Designing a minibinder for a Thermoactinomycetaceae N-acetylglucosaminidase

Target N-acetylglucosaminidase, possibly a single domain of the enzyme: MKLSVQDAFSGKIKSIVLTQALNTLEETVSIQEGVNPVKYESGAWVPATSTDILEFCDPALSLEGNQVMQHIKLSSIPDISIEHLNEFLVGKGVLEEAGMIFLVAGMVYHVDPIYLAVHSSLETGNGSSRLARGVVEGYEGYYNMYGIKAWTELNGAIYAKEQGWDSVYKAILGGAEYIGFNYIHAGQDTLYKMRWNPLNPGTHQYATDIAWASKQANKLADIYLEFFSDVGYQWDIPIYK

Starting 66-residue minibinder: MDVEELKGILAYFLENHYKDMTPEQREELEEIANMKTSDEEELLEKVVKFFKKHSNLSERIRKRLA

Predicted starting complex, target first:
């Protein structure tokens, strides 16, 4: 029997905080329409309409099922052990036994170590990618453990070398610093806030894809349900005027 | 994770975050990094305890990043 993410986590809430936007939802959708929103439809990226934007931007539509994952507060450190992180990492290639590295990275850079470990596993094919194994041609011995700047594999390897990430642990630590820098510590510490920035909509947004936060939530949901459903998280729910 | 890899993590922080540490934090971290031990669990405990004790280090790093 498989529980939904919403059902699994409803009894384990550490806290819920609210992010009060300065605009109505309607005003926000109007702002978002003006900043090149796109959707993937029938094999192509096309402009999103205000109706399309509302479908993903309305917080009421992301408070159930897999979509609740948009609202985990990634700047908080849940009560998680090295042993628990390592249980998740079993069989994940170069990530195996890296639970301590993720925990330390999370504590130092104020990023949820569960998110760091899960995100790394997703971005590296469970620790098996050429970037994770440090075998990209011309860049052997340099590691990119979160796919940072990896819109091509080569770009990811170039960035890893520029950063001096010449071991798995350096890449996990340095990548966590990067992940914390641009969004999480700027106050955009949920997937929803990274996409929509409800306190300053239309600015400093991670993606133009209206479904970006929804897609991220779907990627995280099965893993969190399987491995981390017994953990209490802090949640941050956007509220519009 | 073995003892040498744990010490590598500490050396990483001494190399990359030296300026974010107080002199006392630097000294404490160097002591942990130079422990003559083969006991992986003992070293792990000290590493985790150091970073938990010195949460102001992560605050300073966070402010520098912001």

The site is mostly helical. The binder's first and third helices cover a hydrophobic patch that includes the target's Met100, Val104, Met107, Val108 and Leu173, while its fourth helix lies along the target's Tyr109, His110, Glu177, Phe181 and His185. All structures and binding effects described here come from computer prediction, not from experiment. Each trial mutates the current lead, the best design so far, and is compared with it.

Trial 1. V48S with R62M ranks worse than the starting design. The binder's Val48, in helix 3, grazes the target's Ile82 and Met107, and its Arg62, in helix 4, rests against His110 and His185. The variant cannot be placed reliably on the target. Losing either a hydrophobic group or a positive charge could be responsible.

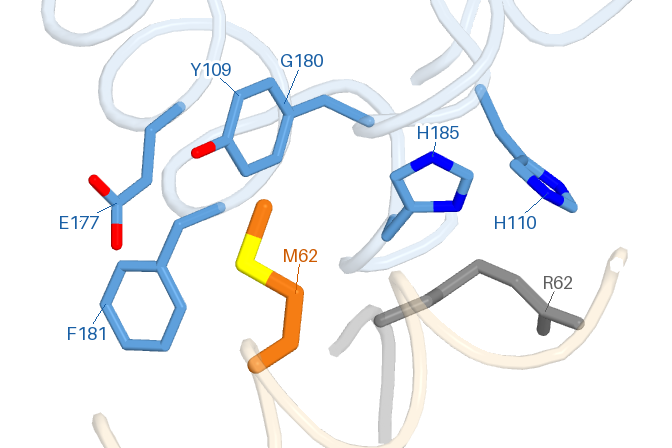
R62M near the target's His110, Glu177 and His185, with the old side chain in gray, the new one in orange and target residues in blue. Only one of the repeated predictions is pictured each time, with dashes for its possible hydrogen bonds; the text follows the consensus of the predictions, so the two can differ.

Trial 2. R62N with R64N is predicted to diminish binding. Both mutations shorten and neutralize helix 4 arginines, one lying against the target's His110 and His185, the other just brushing Glu177. Again the binding mode is uncertain. Arg62 is replaced in both trials so far, which suggests that it matters, but it has not been changed alone.

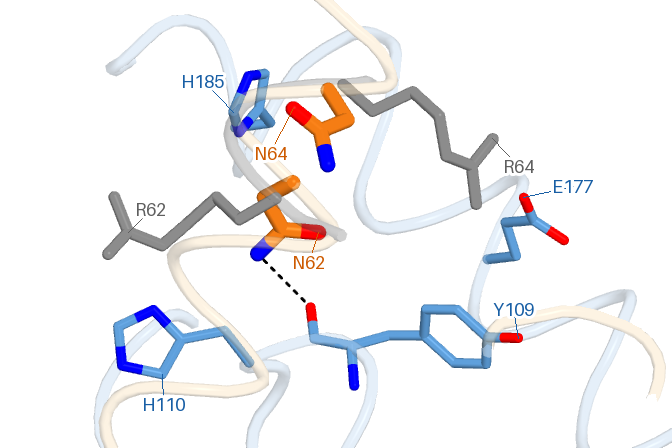
R62N and R64N near the target's Tyr109, His110, Glu177 and His185.

Trial 3. H17Y is expected to give a weaker binder. His17, in the binder's first helix, both hydrogen bonds to the target's Tyr109 and presses against it. The variant has no dependable placement, so it is only an inference that the longer tyrosine suits this spot less well.

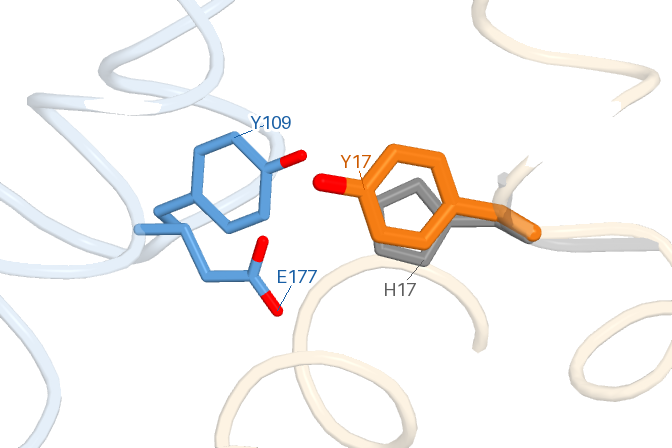
H17Y beside the target's Tyr109 and Glu177, with the variant overlaid on the earlier design's pose.

Trial 4. K52E brings a predicted loss. The binder's Lys52, in helix 3, lies against the target's Met107. Glutamate reverses the charge and offers less hydrocarbon to the methionine. Either might matter, but the modelled complex is too uncertain to say.

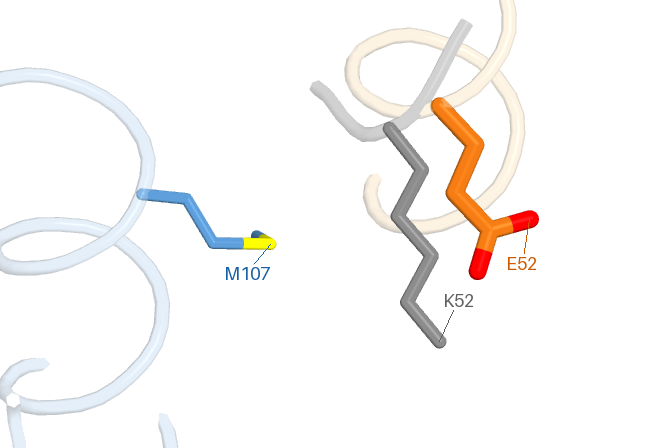
K52E beside the target's Met107, with the variant overlaid on the earlier design's pose.

Trial 5. Y12H ranks worse, so the starting design remains the current lead. The binder's Tyr12, in helix 1, rests on the target's Lys170 and Leu173. Histidine is smaller and more polar and may cover them less well, although this variant also lacks a trustworthy placement.

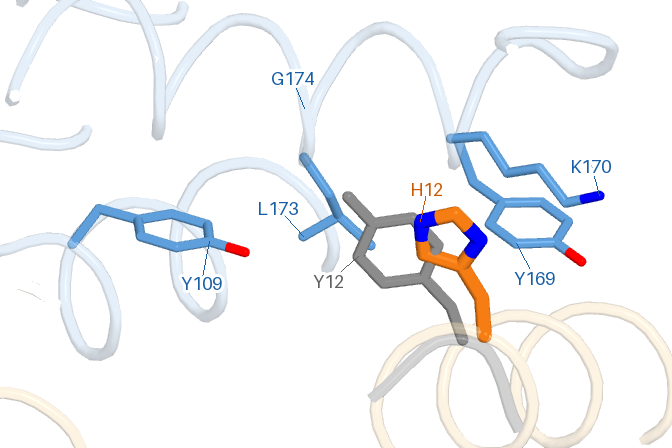
Y12H near the target's Tyr169, Lys170 and Leu173, with the variant overlaid on the earlier design's pose.

Trial 6. I9M is predicted to boost binding and becomes the current lead. In helix 1, isoleucine touches the target's Met100 and Tyr169, whereas methionine keeps Tyr169 and trades Met100 for Ile101 and Leu173. Its longer, flexible chain probably reaches further into this hydrophobic patch. The binder's Met1 and Glu5 also pick up contacts around Tyr169, while its Phe13 loses Val104 and its Val47 loses Met100.

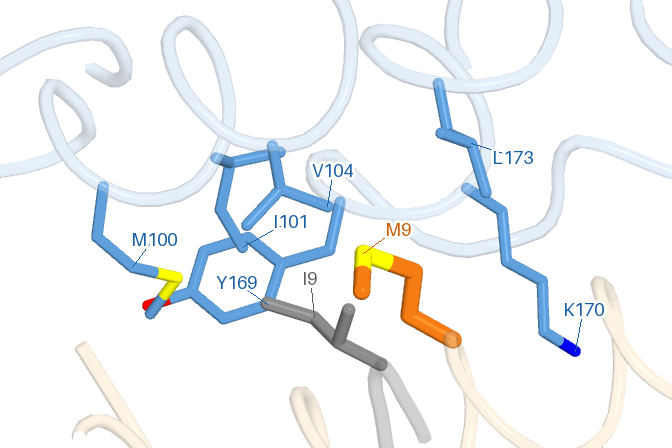
I9M among the target's Met100, Ile101, Val104, Tyr169 and Leu173.

Trial 7. L44K with R64A gives a predicted gain, and both mutations are kept. Lys44, in helix 3, lies on the target's Ile82 and Met100 just as leucine does, presumably through its hydrocarbon stem. Position 64 has no lasting target contact before or after. Elsewhere, the binder's Met9 reaches Val104, Tyr12 meets Tyr169 and the Gly8 backbone hydrogen bonds to Tyr169, while Glu5 and Tyr12 give up hydrogen bonds. The mutated residues' own contacts do not explain the gain, and neither can be credited alone.

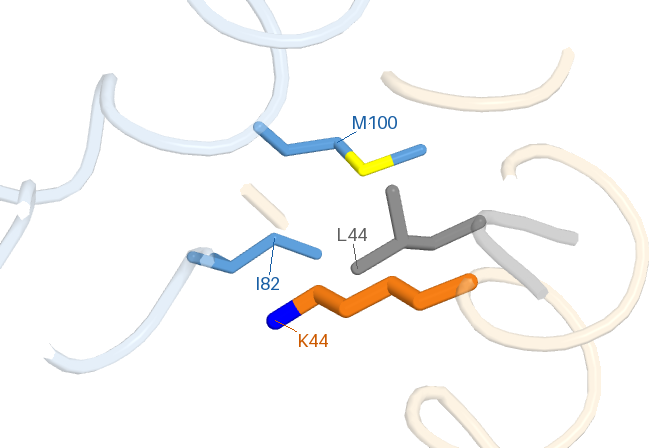
L44K against the target's Ile82 and Met100.

Trial 8. G8A with N16K is expected to make a stronger binder, and the pair joins the current lead. Both sit in helix 1. Ala8 packs against the target's Tyr169 in place of glycine's backbone hydrogen bond, and alanine generally stabilizes helices. Asn16 has no regular partner, but lysine has the length and charge to form a salt bridge with the target's Glu177. Either mutation, or both, could supply the gain.

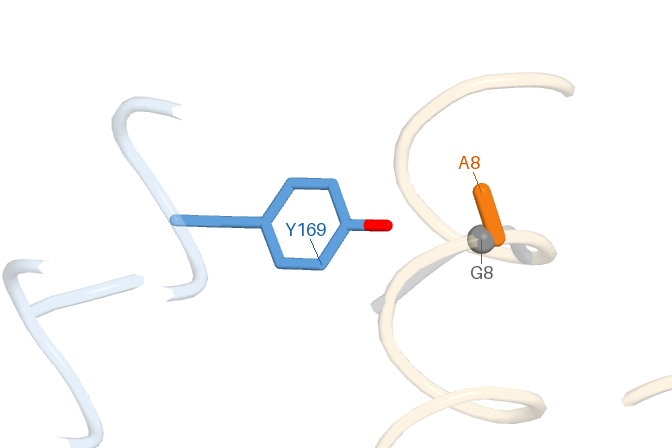
G8A next to the target's Tyr169.

Trial 9. S38D with K44I ranks worse. Position 38, in a binder loop, makes no consistent target contact as either residue. Ile44 only skims the target's Ile82 and Met100, which lysine packs against, perhaps because a short, branched side chain lacks the reach. The binder's Met9 gains Met100 but loses Val104, and its Met1 and Ala8 lose contacts too. The added aspartate may share the blame.

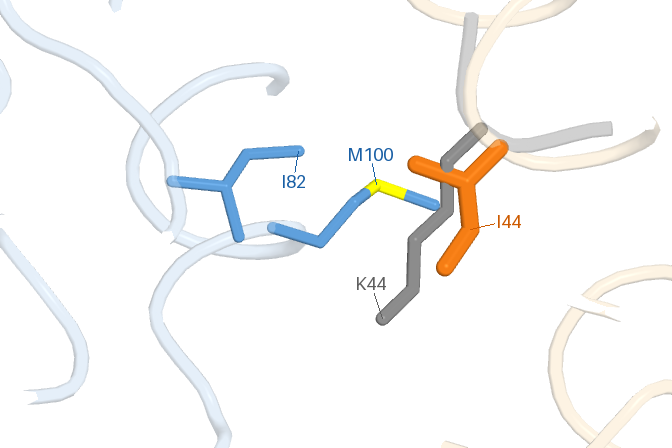
K44I near the target's Ile82 and Met100.

Trial 10. M9I with V48T produces a large predicted loss. Back as isoleucine, binder position 9 retains the target's Ile101 and Tyr169 but no longer reaches Val104 or Leu173. Val48 packs against Met100 in the current lead, while the more polar threonine only brushes it and its neighbors. Both mutations appear to loosen hydrophobic packing.

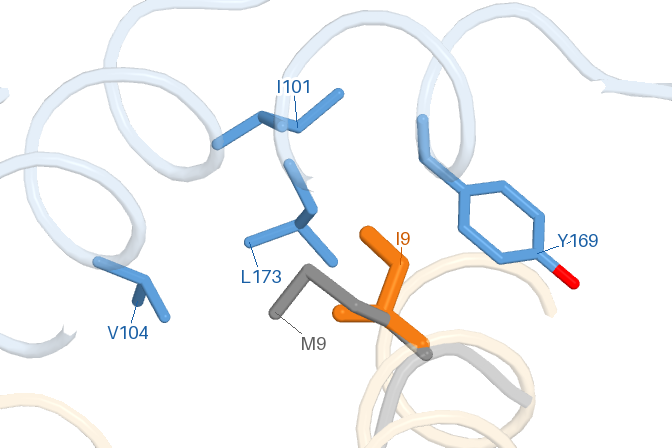
M9I among the target's Ile101, Val104, Tyr169 and Leu173.

Trial 11. M9I alone also ranks far worse. The same contacts with the target's Val104 and Leu173 disappear, and the binder's Ala8 comes away from Tyr169. This reversal is enough to account for a large loss without V48T, whose own effect remains unknown. Together with trial 6, it suggests that position 9 needs methionine's reach as well as its hydrophobicity.

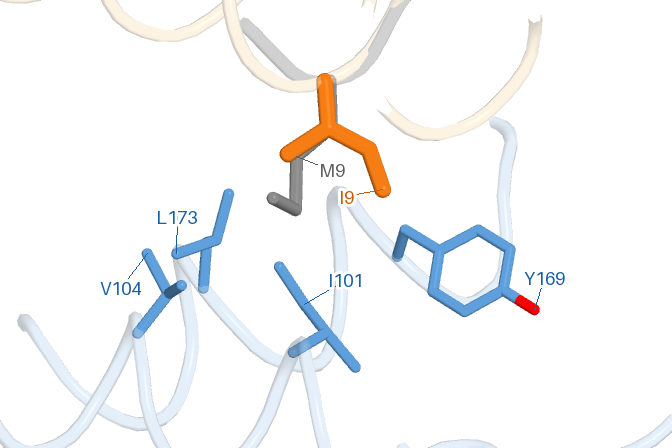
M9I as a single mutation, with the target's Ile101, Val104, Tyr169 and Leu173.

Trial 12. Y12E is predicted to diminish binding sharply. The binder's Tyr12 now spans the target's Tyr169, Lys170 and Leu173. Glutamate stays against Tyr169 and Lys170 and even forms a salt bridge with the lysine, but it gives up Leu173, and Ala8 loses Tyr169. The ion pair apparently cannot repay the loss of a broad aromatic surface.

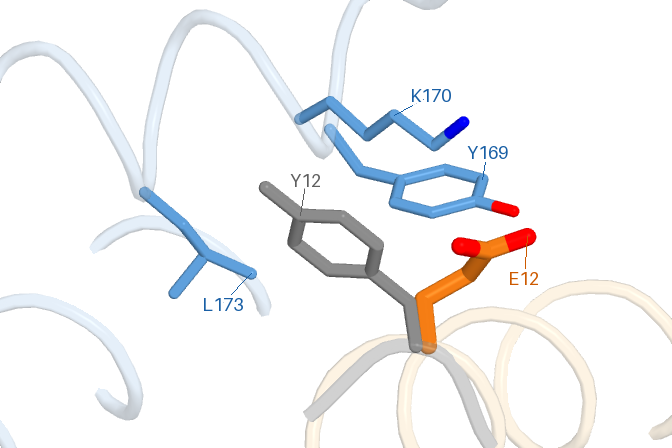
Y12E beside the target's Tyr169, Lys170 and Leu173.

Trial 13. K7Q with K63E leaves predicted binding essentially unchanged, and the current lead stays. Neither position, in helices 1 and 4 respectively, engages the target before or after, which probably explains the tolerance. The binder's Ala8 loses Tyr169 here too, so that contact alone is unlikely to explain the losses in other trials.

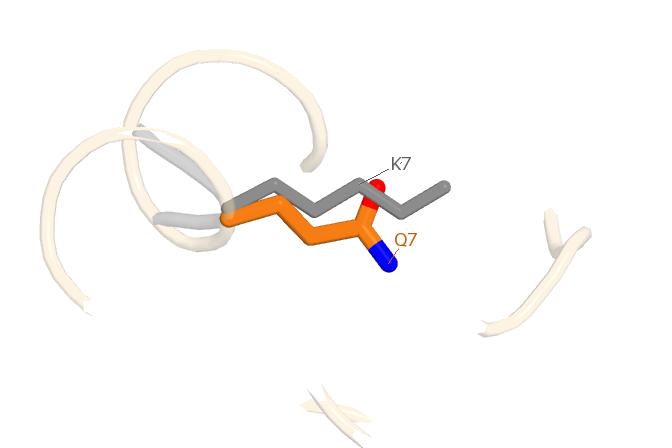
K7Q, with no target residue close enough to be drawn.

Trial 14. F13Y is expected to give a much weaker binder. Both rings, projecting from helix 1, lie against the target's Val108. In helix 4, Ser58 gains Tyr109 and Leu65 loses Glu177. These modest shifts do not explain so large an effect. The added hydroxyl may be too bulky or too polar for these hydrophobic surroundings.

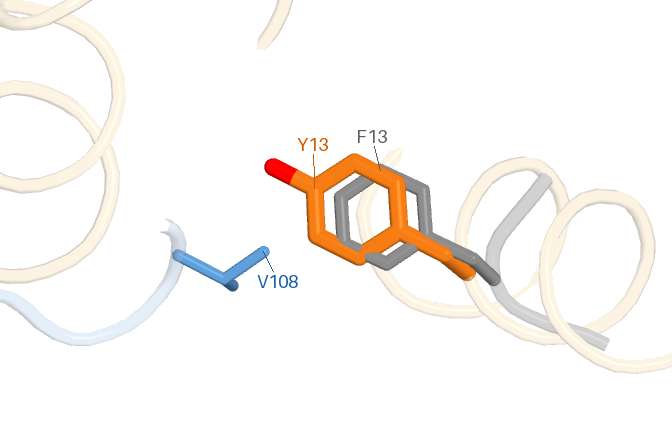
F13Y against the target's Val108.

Trial 15. H17Y with R62K results in a predicted loss. Tyr17 preserves histidine's packing and hydrogen bond with the target's Tyr109 and adds a hydrogen bond to Glu177, while Lys62 rests on His185 as arginine does. The contacts offer no reason for the decline. H17Y also ranks worse alone in trial 3, making it a plausible cause, though R62K may contribute.

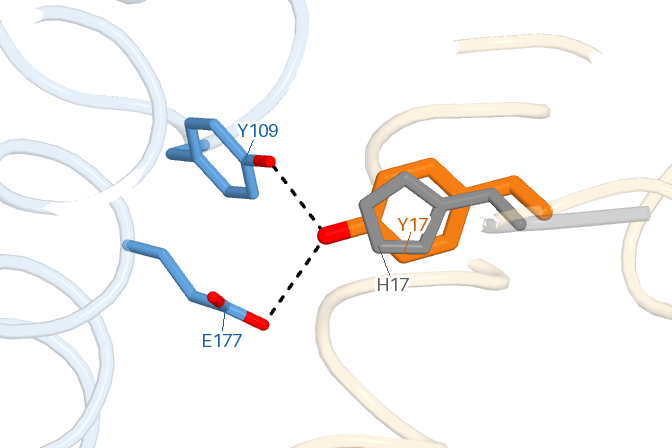
H17Y beside the target's Tyr109 and Glu177.

Trial 16. Y12L ranks far worse. Leucine holds on to the target's Lys170 but loses Tyr169 and Leu173. The binder's Ala8 also loses Tyr169 and its Met9 loses Ile101, although Val48 gains Leu103. Hydrophobicity alone is evidently insufficient: histidine, glutamate and leucine all fall short here, suggesting a need for tyrosine's large ring.

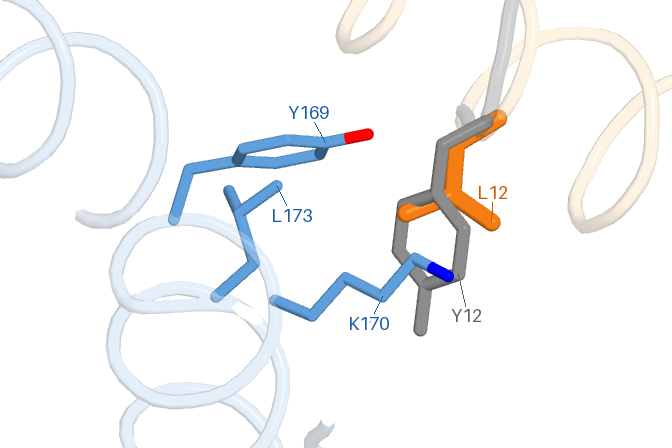
Y12L near the target's Tyr169, Lys170 and Leu173.

Trial 17. F13I is predicted to boost binding and is kept. The binder's Ile13 maintains phenylalanine's contact with the target's Val108 and adds Leu173. Given the result for tyrosine, a compact aliphatic side chain seems to fit between these residues better than a ring.

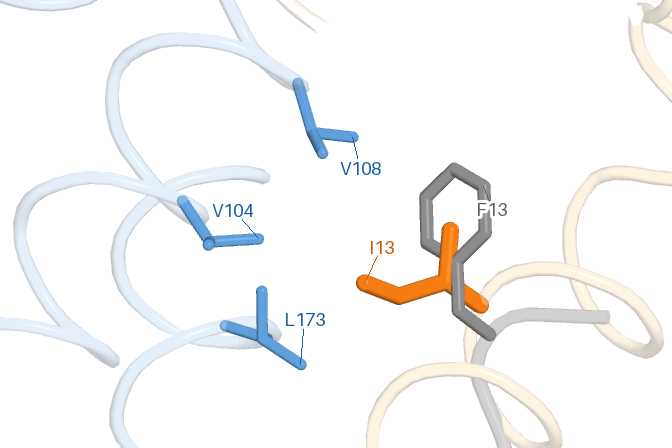
F13I among the target's Val104, Val108 and Leu173.

The best design overall is that of trial 17, carrying G8A, I9M, F13I, N16K, L44K and R64A. It ranks far better than the starting design, and its interface is predicted with confidence.

Final sequence: MDVEELKAMLAYILEKHYKDMTPEQREELEEIANMKTSDEEELKEKVVKFFKKHSNLSERIRKALA

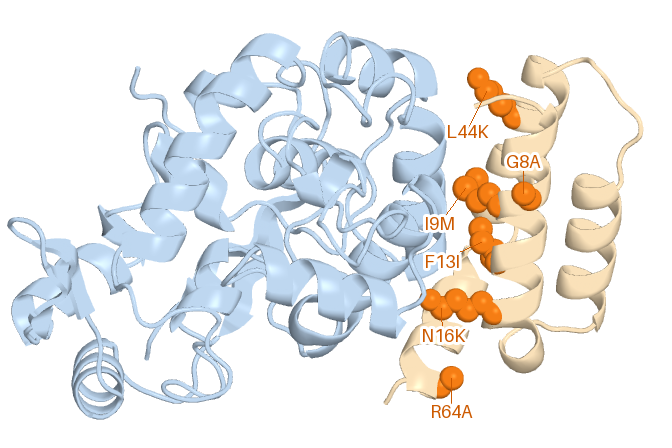
The whole final complex, with the target in pale blue, the binder in pale orange and side chains that differ from the start as orange spheres.

The predictions favor a binder whose first helix fits the target's hydrophobic patch closely. The best-supported choices are a long, flexible methionine at binder position 9 for Ile101, Val104, Tyr169 and Leu173, a tyrosine at 12 across Tyr169, Lys170 and Leu173, and a compact isoleucine at 13 for Val108 and Leu173. Beside them, His17 is preferred to tyrosine against the target's Tyr109. Lys16 complements the target's Glu177, though its predicted benefit is not separated from that of Ala8.

In helix 3, the binder's Lys44, Val47 and Val48 cover Met100, and Phe51 covers Val104, Met107 and Val108. In helix 4, Ser58 and Ile61 meet Tyr109, Arg62 hydrogen bonds to His185, and Leu65 meets Phe181. These positions are untested or changed only in pairs, so the preferences are less certain. The binder's Glu41 sits near the target's Glu83, a possible repulsion that remains unexplored.

The predictions argue against isoleucine at binder position 9, smaller residues at 12, tyrosine at 13 or 17, and glutamate at 52. They also caution against giving up hydrophobic coverage to gain a salt bridge.